# Exploring a nanobody interface with a DUF2218 protein

The target was a DUF2218 domain-containing protein from Parapedobacter.

Target sequence: MKKSISIIQTQAASSYIGKLCRHFRHKTEATYTPTTGRAIFPFGTCEMIAKPDQLVFDITASNAEDIEKIKGVLVRHLLKFSYKEELIIEWQDDMASSTD

Starting nanobody, numbered sequentially along the chain: QVQLVESGGGLVQPGGSLRLSCAASGFSFNSDTSYSMGWFRQAPGQGLEAVAAISSDGDDTYYADSVKGRFTISRDNSKNTLYLQMNSLRAEDTAVYYCAANMLEEGPVSRIRRYWGQGTLVTVSS

Computed backbone of the complex, before any changes:
């Protein structure tokens, strides 16, 4: 399994999780709380965490191509919802450190 | 090249109304490209304040607490133009109003970057 993590600086993380998961549930399994989200795609999984000043994406897929697909889906939808602020999205690929 | 041009500012009495326009070029409101647009303002001696915003599909809007119920953001996709209808204007609404668009810039680090218009002055005074 391949993993990638992004930590995005924002004070609107809970709002983004809600918007993303409400959008994704039209197409796939997606659930959320005020502080967490999970979307299950045919090609992988995205876990989401809202912190007061951070949005965390933790994505998992079978291969690097599917990791890139999930990245694209997330970035494109963040663009739709980030009307108040600029965002910087950087990915740390193949990061298993949080589970070891 | 993304360009945003505001118009419709001017002098108005308290309680009056104005409609601001923002003509966009360099991208289309009807394209598959995702974007967000909004209005910001800066009063003399103050920082920049987000006033209103709308997502590209129109399903999600934002209004600052100071303008809720008085201002309405909208757009006309056929004219590639964003609007701000300002009603029940107050002296504290006096500011330069800027149109802004958020667009994806791809690179080694992806960014959602903002483009600005030149601004249009709104003065609310007796």
């Amino acid at each position: 399994m391949k993993k990638s993590i992004s930590i995005i600086q924002t004070q609107a993380a809970s709002s983004y999780i809600g918007k993303l998961c409400r959008h994704f549930r039209h197409k796939t399994e997606a659930t959320y709380t005020p502080t967490t989200g999970r979307a299950i795609f045919p090609f992988g999984t995205c876990e989401m965490i809202a912190k007061p000043d951070q949005l965390v994406f933790d994505i998992t897929a079978s291969n690097a191509e599917d990791i890139e697909k999930i990245k694209g889906v997330l970035v494109r939808h963040l663009l739709k919802f980030s009307y108040k602020e600029e965002l910087i999205i950087e990915w740390q690929d193949d990061m298993a450190s949080s589970t070891d | 090249q993304v360009q945003l041009v505001e118009s419709g500012g001017g002098l108005v009495q308290p309680g009056g109304s104005l409609r601001l326009s923002c003509a966009a070029s360099g991208f289309s409101f009807n394209s598959d490209t995702s974007y967000s647009m909004g209005w910001f303002r800066q009063a003399p001696g103050q920082g920049l304040e987000a006033v209103a915003a709308i997502s590209s599909d129109g399903d999600d809007t934002y209004y600052a607490d100071s303008v809720k119920g008085r201002f309405t953001i909208s757009r006309d996709n056929s004219k590639n133009t964003l609007y701000l209808q300002m009603n029940s204007l107050r002296a504290e609404d006096t500011a330069v109003y800027y149109c802004a668009a958020n667009m994806l810039e791809e690179g080694p680090v992806s960014r959602i970057r903002r483009y600005w218009g030149q601004g249009t002055l709104v003065t609310v005074s007796s």

All structures and binding outcomes here were computed, not measured.

## Trial 1: S28T and V109G

In the binder, S28 in CDR1 had no steady target contact, while V109 in CDR3 rested against target E90. With S28T and V109G, the predicted association seemed to deteriorate. The variant had no reliable pose, and the starting sequence remained the working design. Glycine may have given up the packing and loosened the loop, though its effect was not isolated.

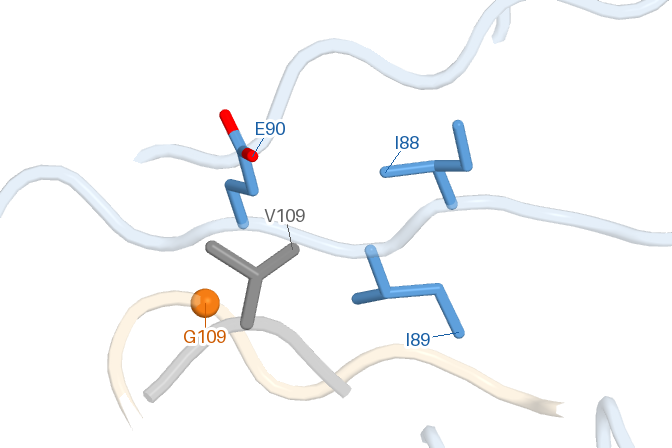
V109G is shown with target I88, I89 and E90, with the old side chain gray, the new residue orange and the target blue. In every panel, a dashed line is a polar contact in that particular model; some don't hold up in repeat predictions, and the text doesn't count them.

## Trial 2: N102W and V109N

Both replacements fell in CDR3, where N102 hydrogen-bonded to the backbone of target S82 and E85, and V109 touched target E90. Due to this pair, the modelled interaction was severely undermined. No dependable placement emerged. Tryptophan was perhaps too bulky to reproduce asparagine's close polar contacts.

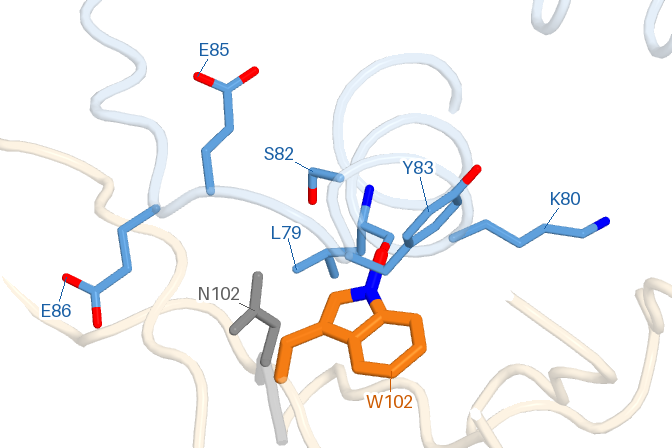
N102W is shown among target L79, S82, Y83 and E85.

## Trial 3: Y62E and L104I

Y62 in CDR2 lay against target Y83 and K84, and L104 in CDR3 against target V75. Binding-wise, the variant was predicted to be impaired. Its contacts were uncertain, but losing an aromatic ring or moving leucine's branch point could each have spoiled the packing.

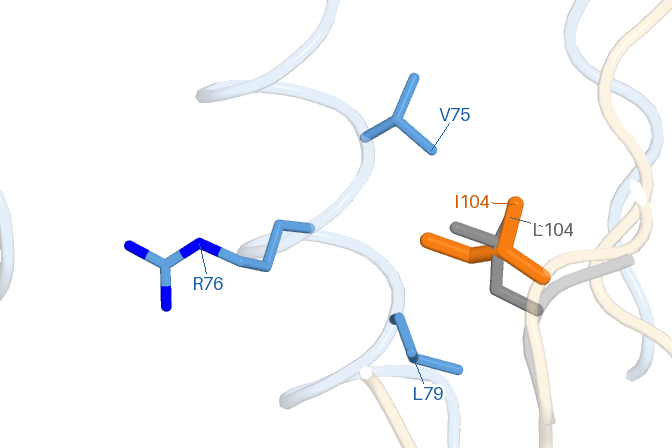
L104I appears beside target V75, R76 and L79.

## Trial 4: S55D and L104F

S55 in CDR2 touched target K80, while binder L104 met target V75. Put simply, S55D and L104F were predicted to make the binder stick much less tightly. No trustworthy pose showed whether the aspartate reached the lysine. Any attraction may have been outweighed by the cost of burying a charge or fitting a rigid ring.

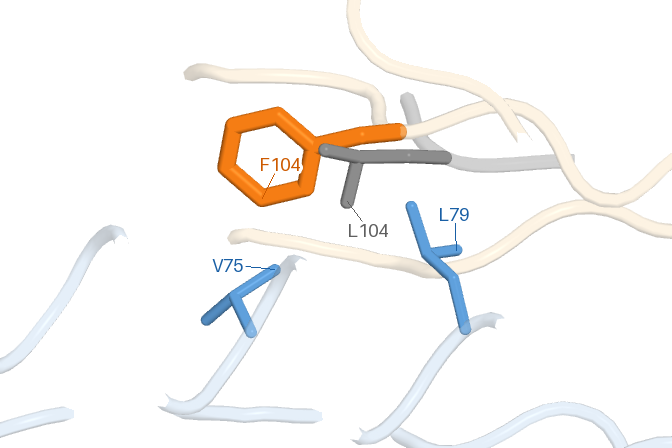
L104F is drawn with target V75 and L79.

## Trial 5: S34F and S110W

S34 in CDR1 only grazed target R76 and L79, and S110 in CDR3 shared a backbone hydrogen bond with target I89. With both serines turned aromatic, the computed association seemed to deteriorate sharply. The binder could not be placed reliably. Large rings may have kept the two backbones from pairing.

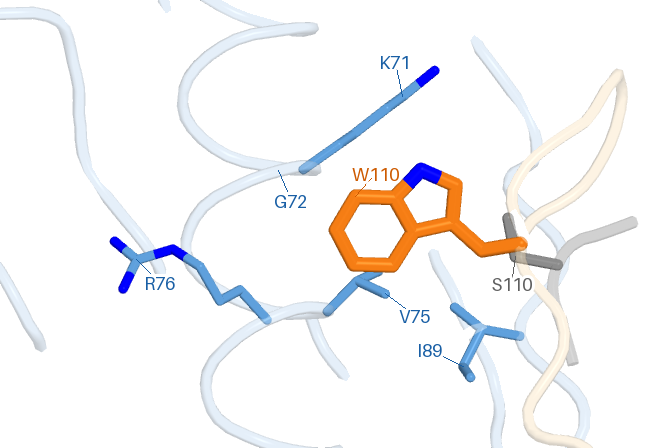
S110W is overlaid on the working design's pose, with target V75, R76 and I89.

## Trial 6: M103R and V109G

In CDR3, M103 brushed target L79 and V109 leaned on target E90. Due to M103R and V109G, the predicted interaction was badly undermined, leaving the geometry unresolved. A charge near leucine could be costly, though V109G also appeared in trial 1 and may have shared the blame.

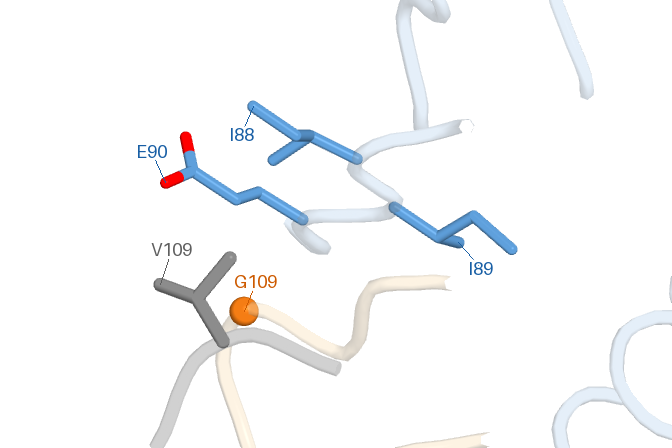
V109G is shown alongside target I88, I89 and E90.

## Trial 7: S110V and I112N

The backbones of CDR3 residues S110 and I112 paired with target I89 and L87, respectively. The I112 side chain also nestled among target L79, L87 and I89. Binding-wise, the variant was greatly impaired in the prediction, with no settled pose. Asparagine probably suited that hydrophobic patch poorly, since its amide needs hydrogen-bond partners.

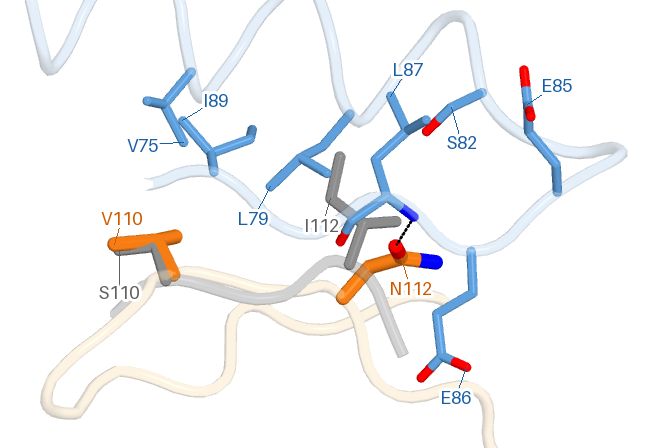
I112N and S110V appear with target V75, L79, L87 and I89.

## Trial 8: S34W and R113G

S34 in CDR1 skimmed target R76 and L79, and R113 in CDR3 had only slight contact with target E86. Put simply, the pair was expected to make the binder stick far less tightly. No clear arrangement emerged. Tryptophan may have crowded the target helix, or glycine may have made CDR3 too flexible.

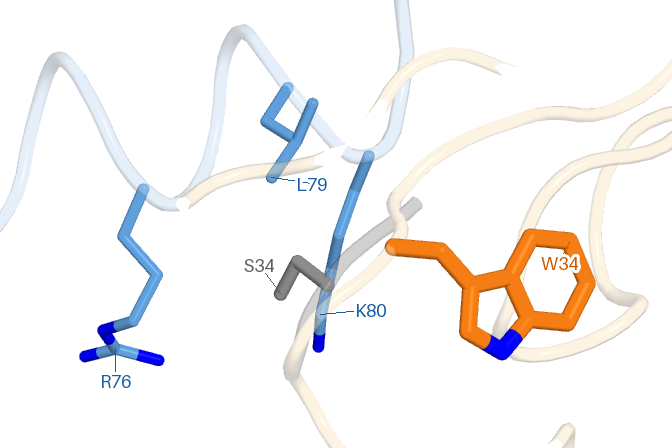
S34W is superimposed on the working design's pose near target R76, L79 and K80.

## Trial 9: N30S and R114P

N30 in CDR1 had no steady partner. R114 in CDR3 lay against target E86 and hydrogen-bonded to it through its own backbone. With N30S and R114P, the predicted association seemed to improve greatly, and this became the working design.

S30 still made no lasting contact, while P114 fitted against target Y83, E85 and E86. Binder S36 gained packing with target L79 and hydrogen bonds to target Y83. Meanwhile, binder A53 and Y62 let go of that tyrosine, and binder N102 lost its bond to the backbone of target S82. Proline's rigid ring plausibly encouraged this rearrangement, although neither replacement was tried alone.

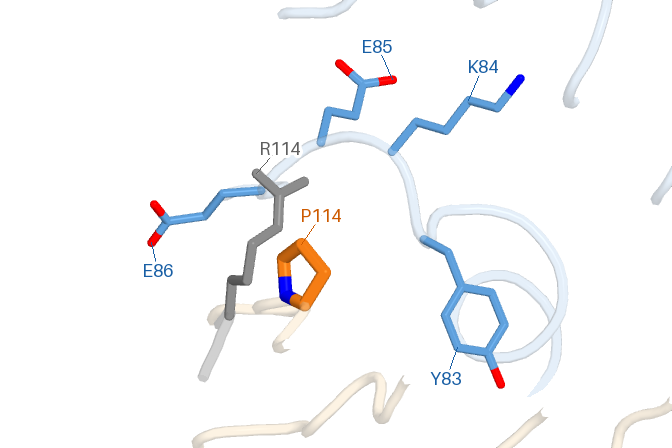
R114P is shown with target Y83, K84, E85 and E86.

## Trial 10: N102D and R111K

In CDR3, N102 now touched target L79 and Y83, hydrogen-bonding to the target's L79 backbone and S82. Binder R111 lay against target E86 and I88, forming a salt bridge with the glutamate. Due to N102D and R111K, the computed interaction was heavily undermined, and no convincing pose was found. Aspartate cannot donate hydrogen bonds as asparagine does, which may have mattered, while lysine keeps arginine's charge but has less reach.

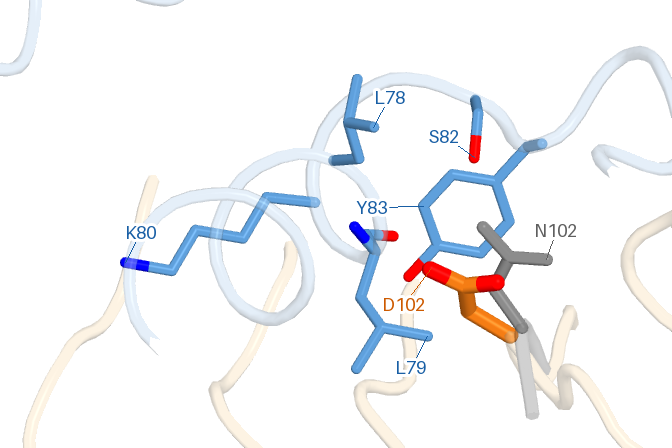
N102D is laid onto the working design's pose beside target L79, S82 and Y83.

## Trial 11: V109G and P114F

In CDR3, V109 contacted target E90, and P114 sat against target Y83, E85 and E86. Binding-wise, the variant was predicted to be severely impaired. Its placement was uncertain. Both replacements freed the backbone, possibly costing the loop its shape, and phenylalanine may not have fitted proline's niche.

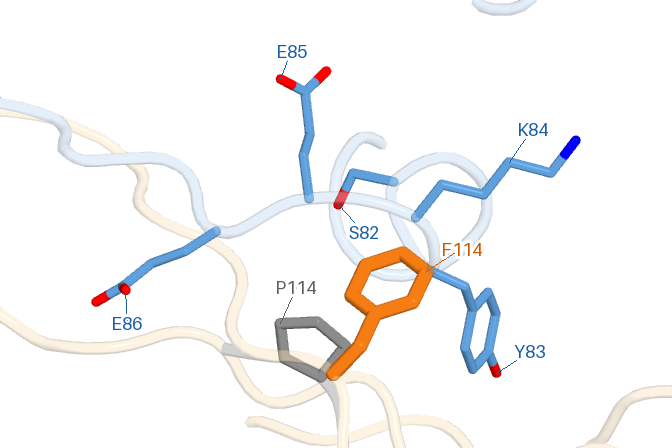
P114F is overlaid on the working design's pose with target Y83, E85 and E86.

## Trial 12: S36N and M103I

S36 in CDR1 touched target L79 and hydrogen-bonded to target Y83, while M103 in CDR3 just reached the same leucine. Put simply, S36N and M103I made the binder stick more tightly in the prediction, and both were carried forward.

N36 preserved serine's contacts and added packing against target K80, whereas I103 still only grazed target L79. Asparagine's longer reach was a plausible reason, but isoleucine may also have helped by steadying CDR3.

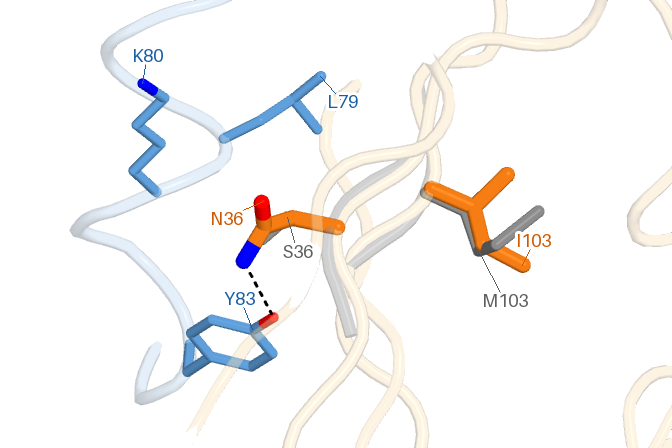
S36N and M103I are drawn with target L79, K80 and Y83.

## Trial 13: T33I and T61I

Neither T33 in CDR1 nor T61 in CDR2 touched the target consistently. With T33I and T61I, the modelled association seemed to improve, and both joined the working design. Neither isoleucine found a steady partner, so the contacts did not explain the gain.

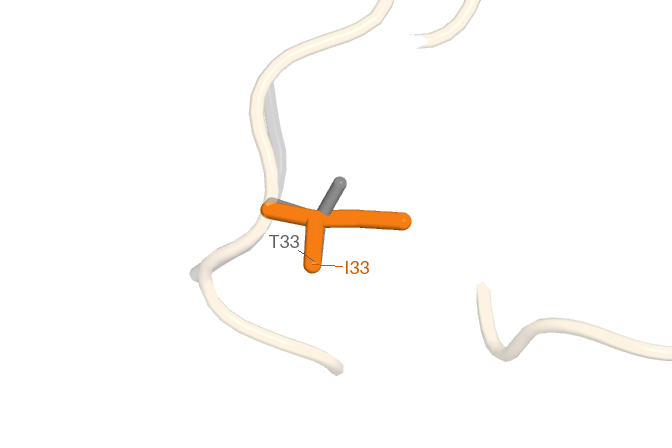
T33I is shown with no target residue near enough to draw.

## Trial 14: N36G and L104M

N36 in CDR1 rested on target L79 and K80 and hydrogen-bonded to target Y83. L104 in CDR3 covered target V75 and L79. Due to N36G and L104M, the predicted interaction was strongly undermined.

G36 merely brushed target L79, M104 kept only target V75, and binder I112 lost its contact with target L78. Thinner packing along the helix and the missing hydrogen bonds probably both contributed.

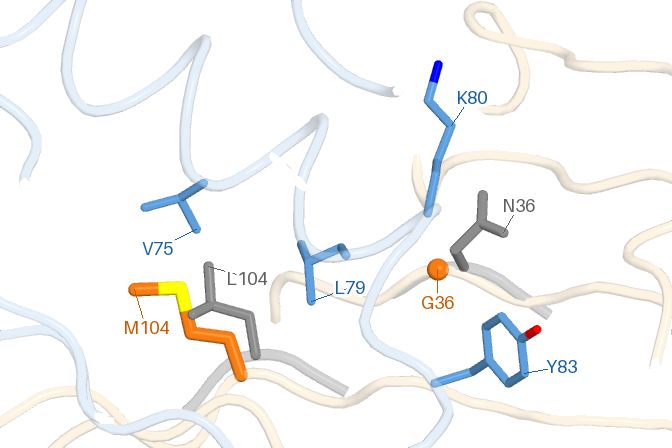
N36G and L104M appear with target V75, L79, K80 and Y83.

## Trial 15: M37F and G38M

In CDR1, the backbone of M37 hydrogen-bonded to target Y83, which binder G38 scarcely touched. Binding-wise, the variant was computed to be impaired. M38 packed against the tyrosine, but F37 lost the hydrogen bond and kept only a glancing contact. The added bulk may have pushed the bonding partners out of alignment.

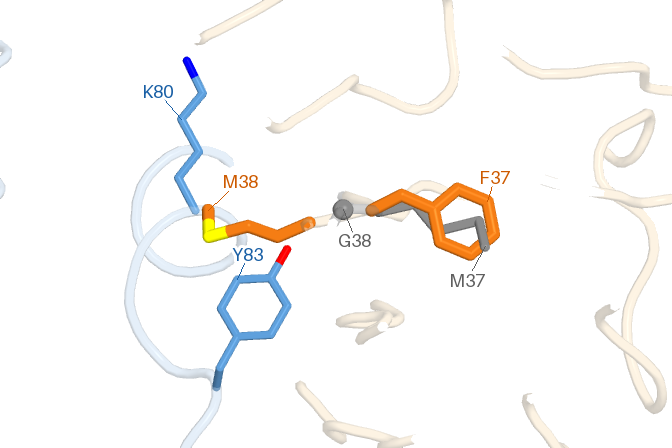
G38M and M37F are shown beside target K80 and Y83.

## Trial 16: N102I and P114R

In CDR3, N102 hydrogen-bonded to target L79 and S82 and touched target Y83, while P114 met target Y83, E85 and E86. Put simply, N102I and P114R were predicted to make the binder stick much less tightly.

I102 retained only packing with target Y83. R114 hydrogen-bonded to target Y83, K84 and E86, binder D57 gained a salt bridge with target K80, and binder Y62 returned to the tyrosine. Binder N36 gained a bond to the backbone of target L79, but lost its packing and its backbone bond to target Y83. The new contacts apparently could not compensate for those lost.

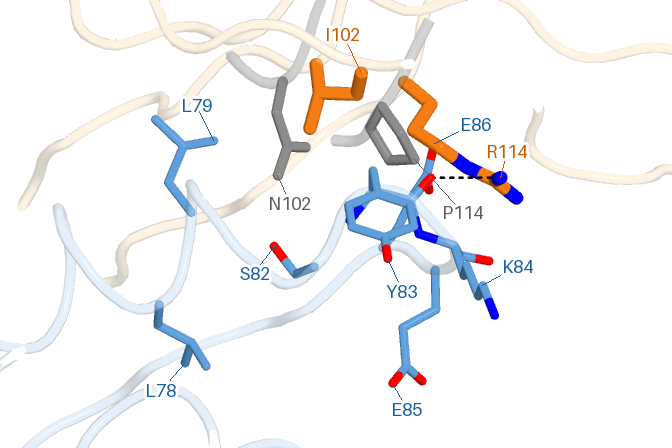
P114R and N102I are drawn with target L79, S82, Y83, K84 and E86.

## What this target wants from a binder

The best design came from trial 13. It carried N30S, T33I, S36N, T61I, M103I and R114P, and was predicted to bind far better than the start.

Final sequence: QVQLVESGGGLVQPGGSLRLSCAASGFSFSSDISYNMGWFRQAPGQGLEAVAAISSDGDDIYYADSVKGRFTISRDNSKNTLYLQMNSLRAEDTAVYYCAANILEEGPVSRIRPYWGQGTLVTVSS

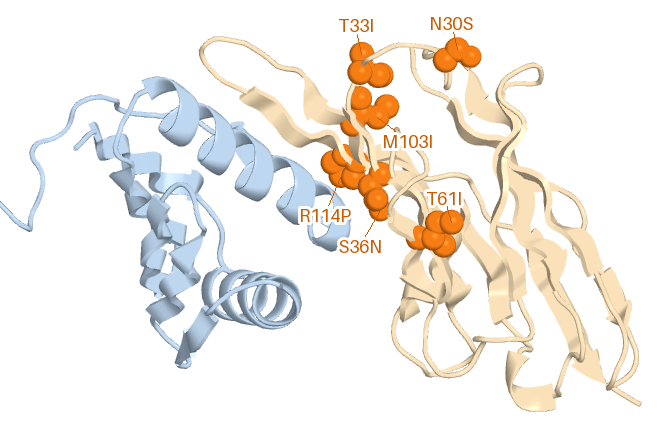
The whole final complex is shown with the target pale blue, the binder pale orange and the side chains that differ from the start as orange spheres.

The predictions favored a binder that surrounded target Y83. Binder N36, M37 and framework W116 hydrogen-bonded to it, with further packing from binder F40, A100, N102 and P114. The preferred side chains were a compact, rigid proline at binder position 114, and asparagines that could both pack and hydrogen-bond at 36 and 102.

They also favored aliphatic side chains on the target's hydrophobic patch: binder L104 on target V75 and L79, and binder I112 on target L78, L79 and I89. The backbones of binder S110 and I112 paired with the target strand, and binder V109 rested on target E90. Salt bridges joined binder D60 to target K80 and binder R111 to target E86.

On the binder, the predictions argued against large aromatics at 34 and 110, extra bulk at 37 and 38, glycine at 36, 109 or 113, a polar residue at 112, and every replacement tried for N102 or L104. Because replacements always came in pairs, each single-position preference remains an inference.